Interviewer: A phenylalanine stands out on one helix of this site, offering a broad, greasy ring to a binder. The protein is an NAD(+) ADP-ribosyltransferase from Bacillaceae.

Its sequence is: MVRVISIHSANHPLFLITDVEQRAVLNYASLKGNSNKYYIIEFHQGDGDYPFRIYTEYGRIGRNPRKEGRFFNSRLSAKEEFNHILSSKRAKGYEHILVDDDDFFIPTVTQFQIKTSSMDLLKGNEKMVGIIEEKQQEETRTSYSPLEPLGKLSDTQIARGFQILDKIEEKLHSGSNDFDNLSNQFYSIIPTFFGNKVDYHQFIINDFSKLVEKRNLLEGLNLATEAENSFEYTYTSTQRHHNTLHYRTKEYKRL

The starting minibinder, 91 residues long, is: MKDFDKLTLKEFLKLFRKLIRIAAFSPDPEQAIFLGFFIKKNFNRELDAYEEKKDEGEKEEYKQIRKPMQKLMDKVKKMIEKRQERLKKLR

Backbone model:
């Protein structure tokens, strides 16, 4: 008796989340199959006669996702459905993505803007100004990050990516010419925007130059994550505690 | 970096966070190396300049900033070294 209801449907009940009991982020990529899709599933608690909701948000990276709810009056029934869906997706080859708690949010390419006054400080370095202006133009054209729904990759997840790159390097040294499976594993573990159609020759990780690009990407993710953590900690820690009542319940008040 | 004096500490930290992200995601390893050196050279010097201008209470605040920033600068250094090493192997 499980009914799937789009959150955009007029029949979707109002559901005020009081707790998110469990959340999983899944990803699947296949270069030759032109597959590049994610699946987010959350177990919600709320109020009313059907106080348990399985929320799902899924689709191709870069497209508007489908967002659906399944409503239950029994925690056990909701948990069984959650586990059933999760097992089904994993059997289809989806990888579980280990993401960090996202209270402070944003691991990927973010909108980059530098104040005009800050640009004046950089004018004495023509190379630096050119780099900053290029990135500002790039951010303006891509005001939406297609990876943002997936959240921030954990250090553990990035380490899994490095392990796949190590295996690719071993194959390169052995002279192999088959990199499809390892490339698909890498992109299933490290979500990547391919656009509407995968350019196989651009994305297949089959030479040392492409391997270096991916190693640099993962190290860049580590550095960007560390920068976010360090600056978020610093900003929060250097604030005076003028308001000691800063703790409050989580706000998952989305439709 | 004499012009960094026009920024508050928070604006300075935000600017350097942005520079680090640009370096981290730069597809051009030579650009990433250049930005990494710029960041490493200027960040601690300018943070010291901000600290010297502050009273006792604010100086304690800067001490709390130093630990996470040193870890971050160590990672910027590692990025520079890895990018340089990989460039040499490709040539």
């Amino acid at each position: 008796m499980v009914r799937v209801i789009s959150i955009h449907s007029a029949n979707h009940p109002l559901f005020l989340i009081t707790d998110v009991e469990q959340r999983a982020v899944l990803n699947y990529a296949s270069l030759k199959g032109n597959s590049n899709k994610y699946y987010i599933i959350e177990f919600h608690q709320g109020d009313g006669d059907y106080p348990f909701r399985i929320y799902t948000e899924y689709g191709r990276i870069g497209r508007n996702p489908r967002k659906e709810g399944r409503f239950f009056n029994s925690r056990l029934s909701a948990k069984e459905e959650f586990n059933h869906i999760l097992s089904s997706k994993r059997a289809k080859g989806y990888e579980h993505i280990l993401v960090d708690d996202d209270d402070f949010f944003i691991p990927t390419v973010t909108q980059f803007q530098i104040k005009t006054s800050s640009m004046d400080l950089l004018k004495g370095n023509e190379k630096m100004v050119g780099i900053i202006e290029e990135k500002q133009q790039e951010e303006t054209r891509t005001s939406y990050s297609p990876l943002e729904p997936l959240g921030k990759l954990s250090d553990t997840q990035i380490a899994r990516g490095f392990q796949i790159l190590d295996k690719i390097e071993e194959k390169l040294h052995s002279g192999s010419n088959d990199f499809d499976n390892l490339s698909n594993q890498f992109y299933s573990i490290i979500p990547t925007f391919f656009g509407n159609k995968v350019d196989y020759h651009q994305f297949i990780i089959n030479d040392f130059s492409k391997l270096v690009e991916k190693r640099n990407l993962l190290e860049g993710l580590n550095l960007a994550t560390e920068a976010e953590n360090s600056f978020e900690y610093t900003y929060t820690s250097t604030q005076r505690h003028h308001n000691t009542l800063h703790y409050r319940t989580k706000e998952y008040k989305r439709l | 970096m004499k012009d960094f004096d026009k920024l508050t500490l928070k604006e300075f930290l935000k600017l350097f966070r942005k520079l680090i992200r640009i370096a981290a995601f730069s597809p051009d390893p030579e650009q990433a190396i250049f930005l990494g050196f710029f960041i490493k050279k200027n960040f601690n010097r300018e943070l010291d300049a901000y600290e010297e201008k502050k009273d006792e209470g604010e100086k304690e605040e800067y001490k709390q900033i130093r630990k996470p920033m040193q870890k971050l600068m160590d990672k910027v250094k590692k990025m520079i070294e890895k990018r340089q090493e990989r460039l040499k192997k490709l040539r």

How do they meet?

Designer: That ring is the target's Phe231. Binder helices 2 and 4 lie along its helix, while helix 3 covers the target's Met128 and Ile131. Residues numbered above 100 always belong to the target, and the rest to the binder. All structures and outcomes here are predictions, with no experiment behind them. Each mutant is compared with the template, the best design so far.

Interviewer: What does p.Lys18Pro do?

Designer: Lys18, in helix 2, rests against the target's Gln113 and hydrogen-bonds to its backbone. Proline is expected to hurt badly. No reliable binding arrangement emerges, probably because proline both removes that bond and disrupts the helix.

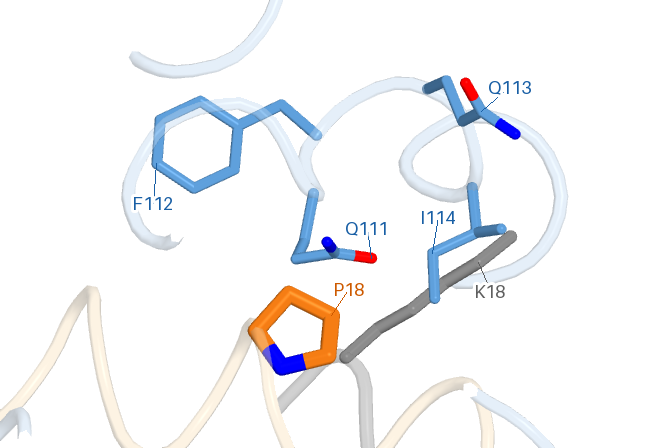
The p.Lys18Pro site near target Phe112, Gln113 and Ile114, with the old side chain gray, the new one orange and target residues blue. The close-ups each come from a single predicted structure, whose polar contacts are dashed; the text counts only contacts that most of the models share.

Interviewer: And p.Glu11Lys/p.Leu35Val?

Designer: Glu11 only grazes the target's Lys115, while Leu35 lies against Met128 and Ile131. The modelled interface deteriorates sharply, and the binder's placement becomes uncertain. Lysine may repel Lys115, or valine may underfill the hydrophobic patch.

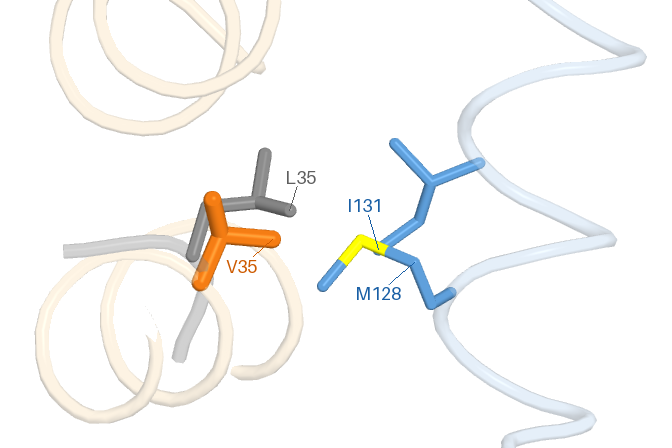
The p.Leu35Val change beside target Met128 and Ile131, laid onto the template's pose.

Interviewer: How about p.Arg83His?

Designer: Arg83, in helix 4, hydrogen-bonds to both the side chain and backbone of the target's Asn216. This is expected to hurt a great deal. The binder has no dependable position, and histidine is presumably too short to reproduce those bonds.

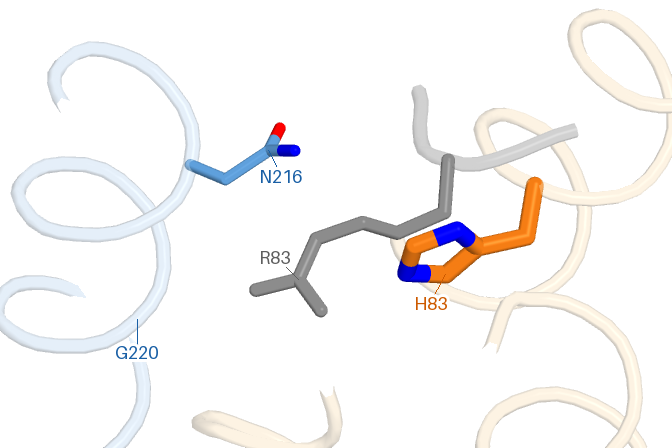
A close view of p.Arg83His with target Asn216 and Gly220.

Interviewer: What happens with p.Asp3Asn?

Designer: Asp3, in helix 1, touches the target's Leu121. The modelled interface deteriorates, though less severely, and the docking is unsettled. Asparagine keeps the shape and drops the charge, but the contacts don't explain why that matters.

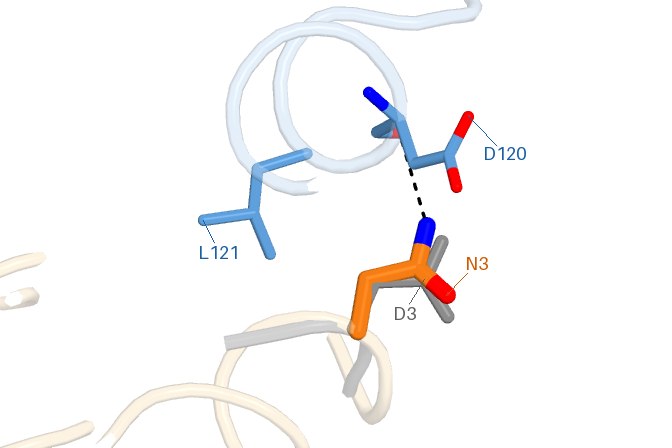
The p.Asp3Asn change next to target Asp120 and Leu121.

Interviewer: And p.Arg21Leu?

Designer: Arg21, in helix 2, leans on the target's Thr110 and forms a salt bridge with Glu228. Leucine is expected to hurt considerably. No convincing complex forms, which suggests this acidic spot needs a positive partner.

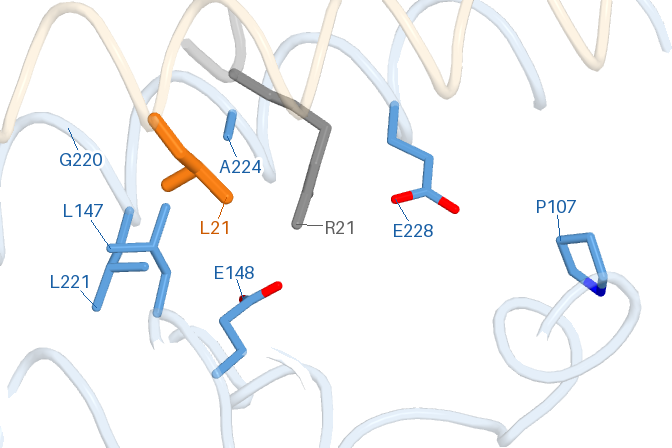
The p.Arg21Leu site with target Leu221, Ala224 and Glu228.

Interviewer: What about p.Phe25Leu?

Designer: Phe25 sits against the target's Gly220, Leu221 and Ala224. The modelled interface improves, and this mutant becomes the template. Leucine keeps those partners while the binder shifts. Leu15 trades Ile114 for Ile132, Lys18 gives up its Gln113 hydrogen bond and reaches Gln136, and Arg21 pairs with Glu139. A smaller hydrophobic side chain may let the helix settle better against this shallow surface.

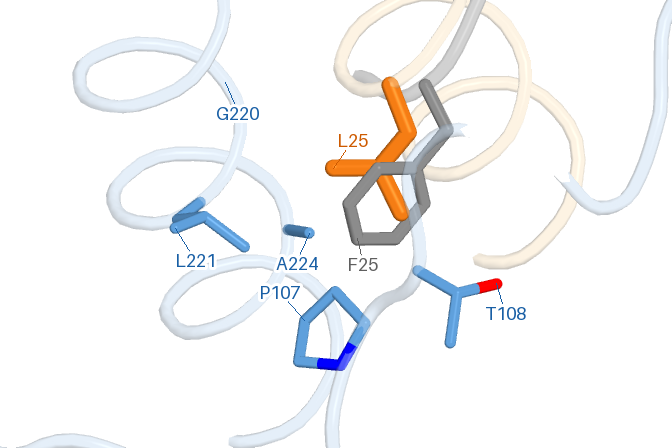
The p.Phe25Leu change facing target Gly220, Leu221 and Ala224.

Interviewer: How does p.Arg21Leu/p.Met79Val fare on that template?

Designer: Arg21 now has its salt bridge to the target's Glu139, and Met79 contacts Leu223. The modelled interface deteriorates greatly, leaving no trustworthy arrangement. Losing the charge is a likely cause, since p.Arg21Leu alone is damaging in the starting design. Valine's share is unknown.

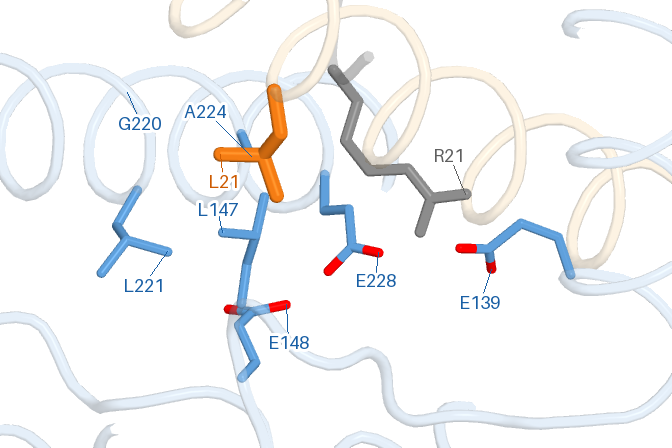
The p.Arg21Leu site with target Glu139, Glu148 and Glu228.

Interviewer: And p.Lys2His/p.Gln31Ser?

Designer: Lys2 brushes the target's Glu126. Gln31, in helix 3, lies against Gln113 and Ile114 and hydrogen-bonds to the Ile114 backbone. The pair is expected to hurt markedly. The binder moves, His2 finds no lasting partner, Ser31 touches Ile131 instead, and Arg83 loses a hydrogen bond to Asn216. Serine may be too short, although histidine could also be responsible.

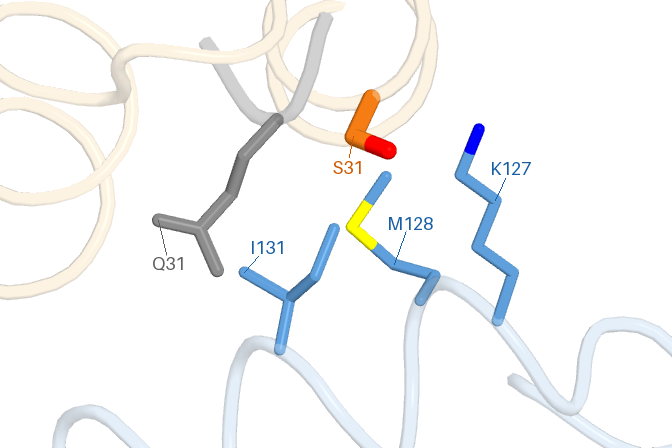
The p.Gln31Ser change near target Lys127, Met128 and Ile131, with the old binder laid onto the new pose.

Interviewer: What comes of p.Phe4Pro/p.Asp28Pro?

Designer: Phe4 nestles against the target's Asn125 and Val129, and Asp28, in a loop, just skims Gln113. There is a large deterioration in the modelled interface. The binder cannot be placed reliably. Pro4 removes an aromatic contact and Pro28 restricts the loop, so either could be the cause.

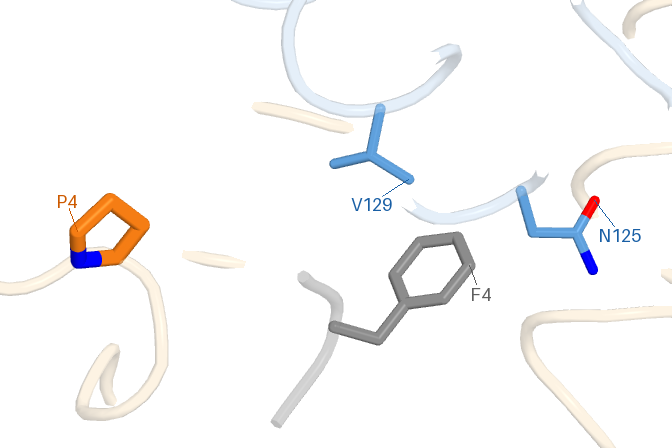
The p.Phe4Pro change by target Asn125 and Val129, laid onto the template's pose.

Interviewer: What about p.Phe34Tyr?

Designer: Phe34, in helix 3, touches the target's Met119 and Leu122. The modelled interface is essentially unchanged in quality, so the template stays. The binder shifts, Tyr34 makes no persistent contact, and Gln31 lets go of Ile114. The added hydroxyl apparently finds no partner here.

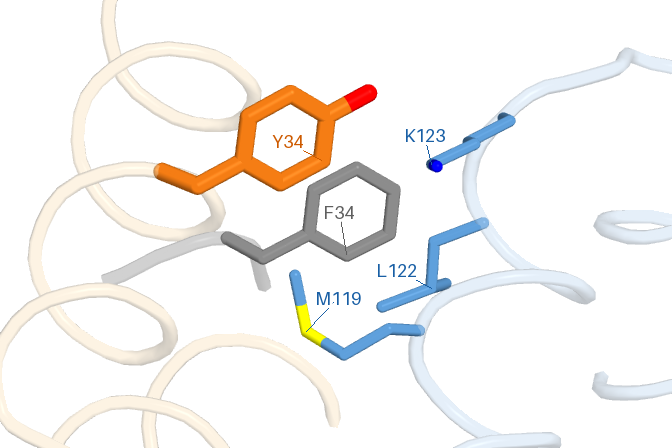
A close view of p.Phe34Tyr with target Met119, Leu122 and Lys123.

Interviewer: And p.Lys10Glu/p.Gln31Asn?

Designer: Lys10 rests on the target's Tyr235, and Gln31 holds the Ile114 backbone. This combination is expected to help, and both mutations enter the template. Glu10 hydrogen-bonds to Tyr235 and touches Thr234, while Asn31 moves to Ile131. The binder shifts, bringing Phe34 against Asn125 and Lys127. Glutamate suits a tyrosine hydroxyl, but the gain could come from either mutation or both.

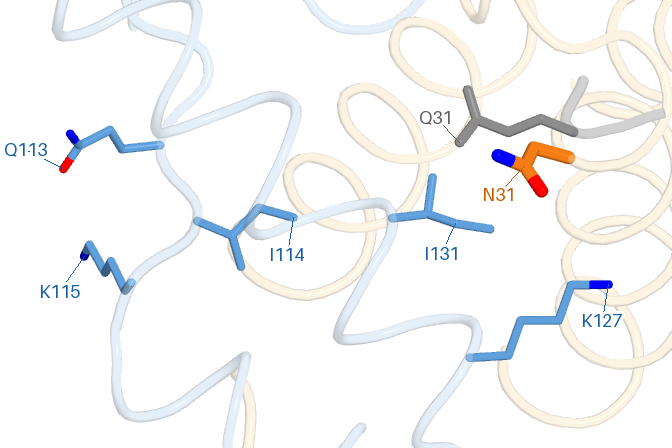
The p.Gln31Asn change among target Gln113, Ile114, Lys127 and Ile131.

Interviewer: How about p.Arg17Leu/p.Phe34Tyr?

Designer: Arg17 lies across the target's Ala227, Glu228 and Phe231, and Phe34 now meets Asn125, Lys127 and Met128. Again the modelled interface improves, making this the template. Leu17 fits against Val109, Ala227 and Phe231, a hydrophobic group that should suit it. Tyr34 hydrogen-bonds to Asn125, and Asp3 gains a bond to the Asp120 backbone despite their like charges. The earlier shift may have given the tyrosine hydroxyl its partner, though the two mutations' contributions cannot be separated.

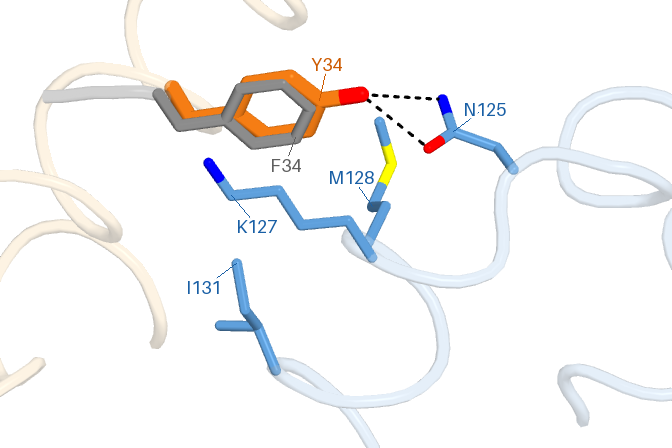
The p.Phe34Tyr change with target Asn125, Lys127, Met128 and Ile131.

Interviewer: What does p.Ile20Tyr/p.Ile65Phe do?

Designer: Ile20 contacts the target's Leu223, and Ile65 contacts Thr234. The pair is expected to hurt severely. No credible docking results, perhaps because one or both rings crowd the long target helix.

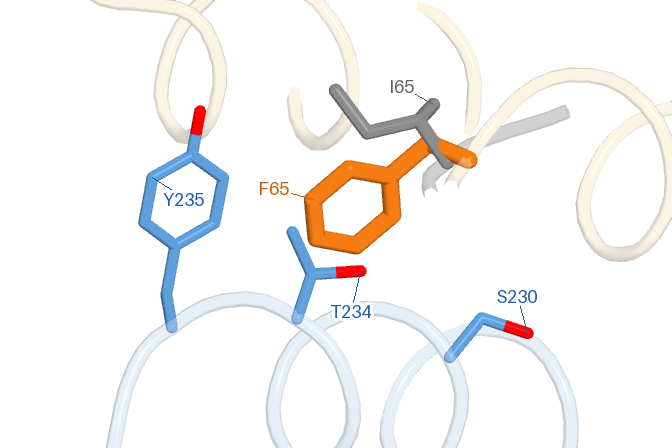
The p.Ile65Phe change near target Ser230, Thr234 and Tyr235, laid onto the template's pose.

Interviewer: And p.Leu25Trp/p.Leu35Val?

Designer: Leu25 covers the target's Gly220, Leu221 and Ala224, with a backbone hydrogen bond to Lys135. Leu35 sits on Met128 and Ile131. The modelled interface deteriorates substantially. Trp25 reaches Leu217 but loses Gly220 and the Lys135 bond, while Val35 keeps both neighbours. Excess bulk at 25 would fit leucine's advantage over phenylalanine, but valine also appears in an earlier damaging pair and remains suspect.

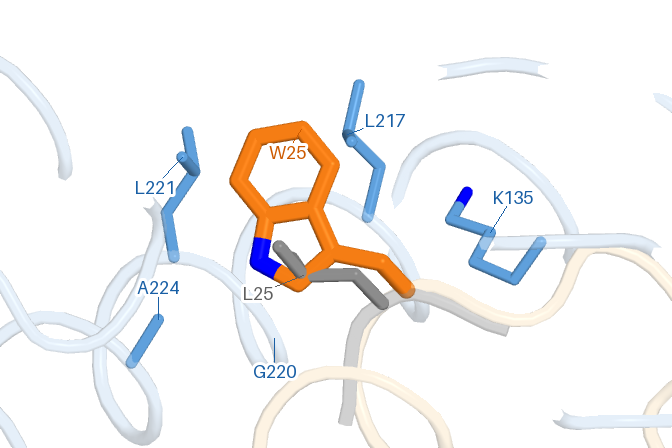
The p.Leu25Trp change with target Lys135, Leu217, Gly220, Leu221 and Ala224.

Interviewer: What about p.Lys18Ala/p.Leu72Phe?

Designer: Lys18 now runs past the target's Val109, Phe112, Ile114 and Gln136, hydrogen-bonds to the Thr110 and Phe112 backbones, and pairs with Glu139. Leu72 touches Glu226 and Ala227. These mutations are expected to hurt heavily. Ala18 retains only Phe112 and Ile114, Phe72 adds Leu223, and Asp3 leaves Asp120. Losing lysine's polar network is the likelier cause, though phenylalanine may contribute.

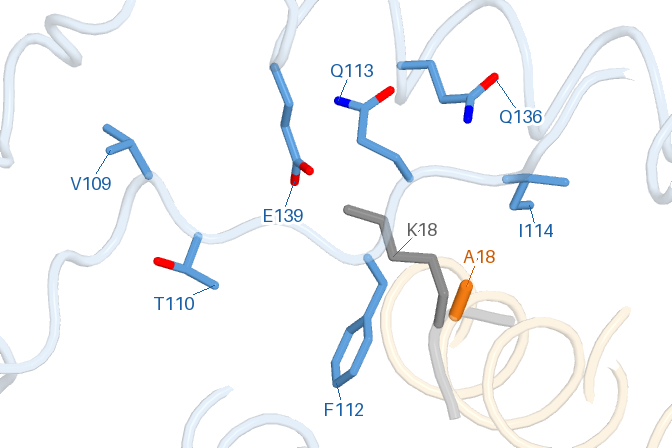
The p.Lys18Ala change beside target Thr110, Phe112, Ile114 and Glu139.

Interviewer: And p.Leu17Glu/p.Leu19Tyr?

Designer: Leu17 lies on the target's Val109, Ala227 and Phe231, and Leu19 on Ile114 and Ile132. The modelled interface deteriorates drastically, with no clear placement for the binder. Glutamate would put a negative charge on a greasy patch near Glu228, and tyrosine may be too big for the space by the isoleucines.

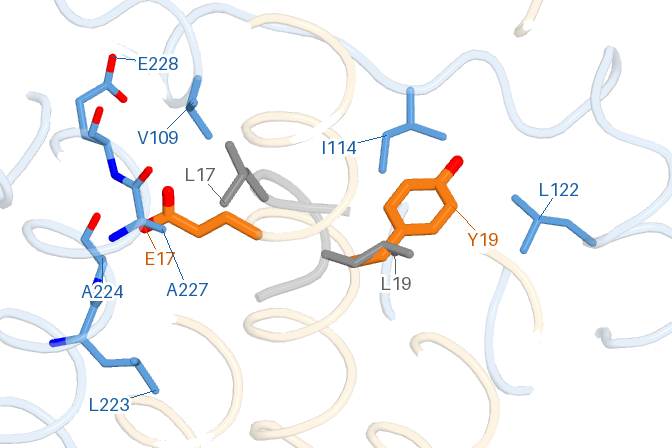
The p.Leu17Glu/p.Leu19Tyr changes near target Val109, Ile114, Ala227 and Glu228, laid onto the template's pose.

Interviewer: How does p.Arg83Gly fare?

Designer: Arg83 still rests on the target's Asn216 and hydrogen-bonds to its backbone. Glycine is expected to hurt greatly. It makes no consistent contact, Arg86 slips off Val212, and distant Asp3 loses its bonds to the target's backbone. As with histidine, arginine's reach is probably missed, and glycine may also loosen the helix.

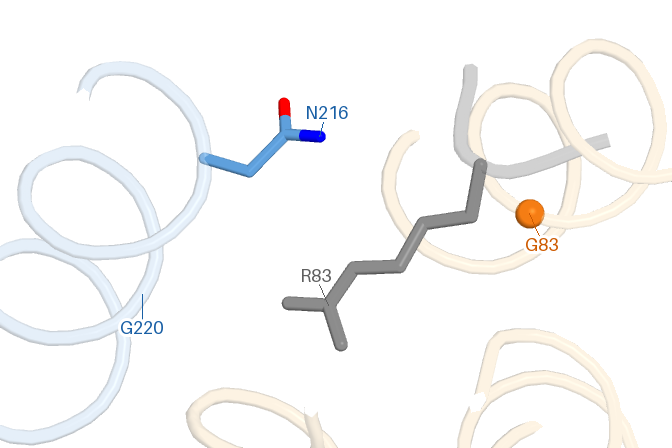
A close view of p.Arg83Gly with target Asn216 and Gly220.

Interviewer: Which design comes out best overall?

Designer: The one carrying p.Lys10Glu/p.Arg17Leu/p.Phe25Leu/p.Gln31Asn/p.Phe34Tyr. Its modelled interface is confidently placed and improves greatly on the start.

Its sequence is: MKDFDKLTLEEFLKLFLKLIRIAALSPDPENAIYLGFFIKKNFNRELDAYEEKKDEGEKEEYKQIRKPMQKLMDKVKKMIEKRQERLKKLR

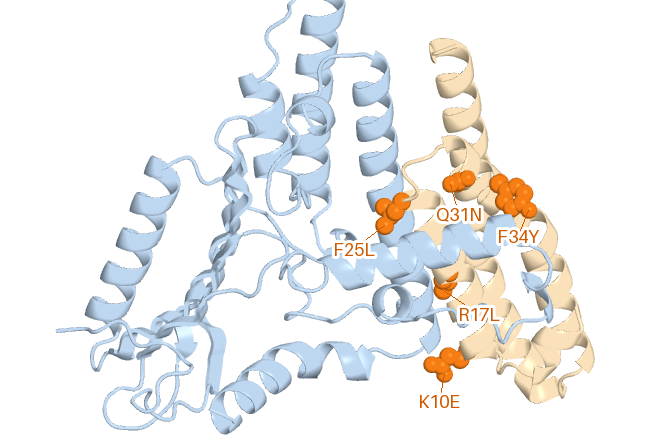
The whole final complex, with the target pale blue, the binder pale orange and side chains that differ from the start as orange spheres.

Interviewer: So what does this target want from a binder?

Designer: The predictions favor long, positive side chains at three binder positions: Lys18 for the target's loop backbone and Glu139, Arg21 for Glu139 as well, and Arg83 for Asn216. Between the helices they favor medium-sized hydrophobic residues, most clearly Leu25 against Gly220, Leu221 and Ala224. Leu17 by Phe231, Leu19 by Ile114 and Ile132, and Leu35 on Met128 and Ile131 fit that pattern, though their evidence comes from paired mutations.

At the edges, the favored design keeps Asp3 and has Glu10 by Tyr235, Asn31 by Ile131, and Tyr34, whose hydroxyl reaches Asn125 only in the later arrangement. The predictions argue against proline in the contacting helices and against shortening or neutralizing those positive side chains. More tentatively, they disfavor a negative charge at 17 and large rings in place of the aliphatic side chains that face the target.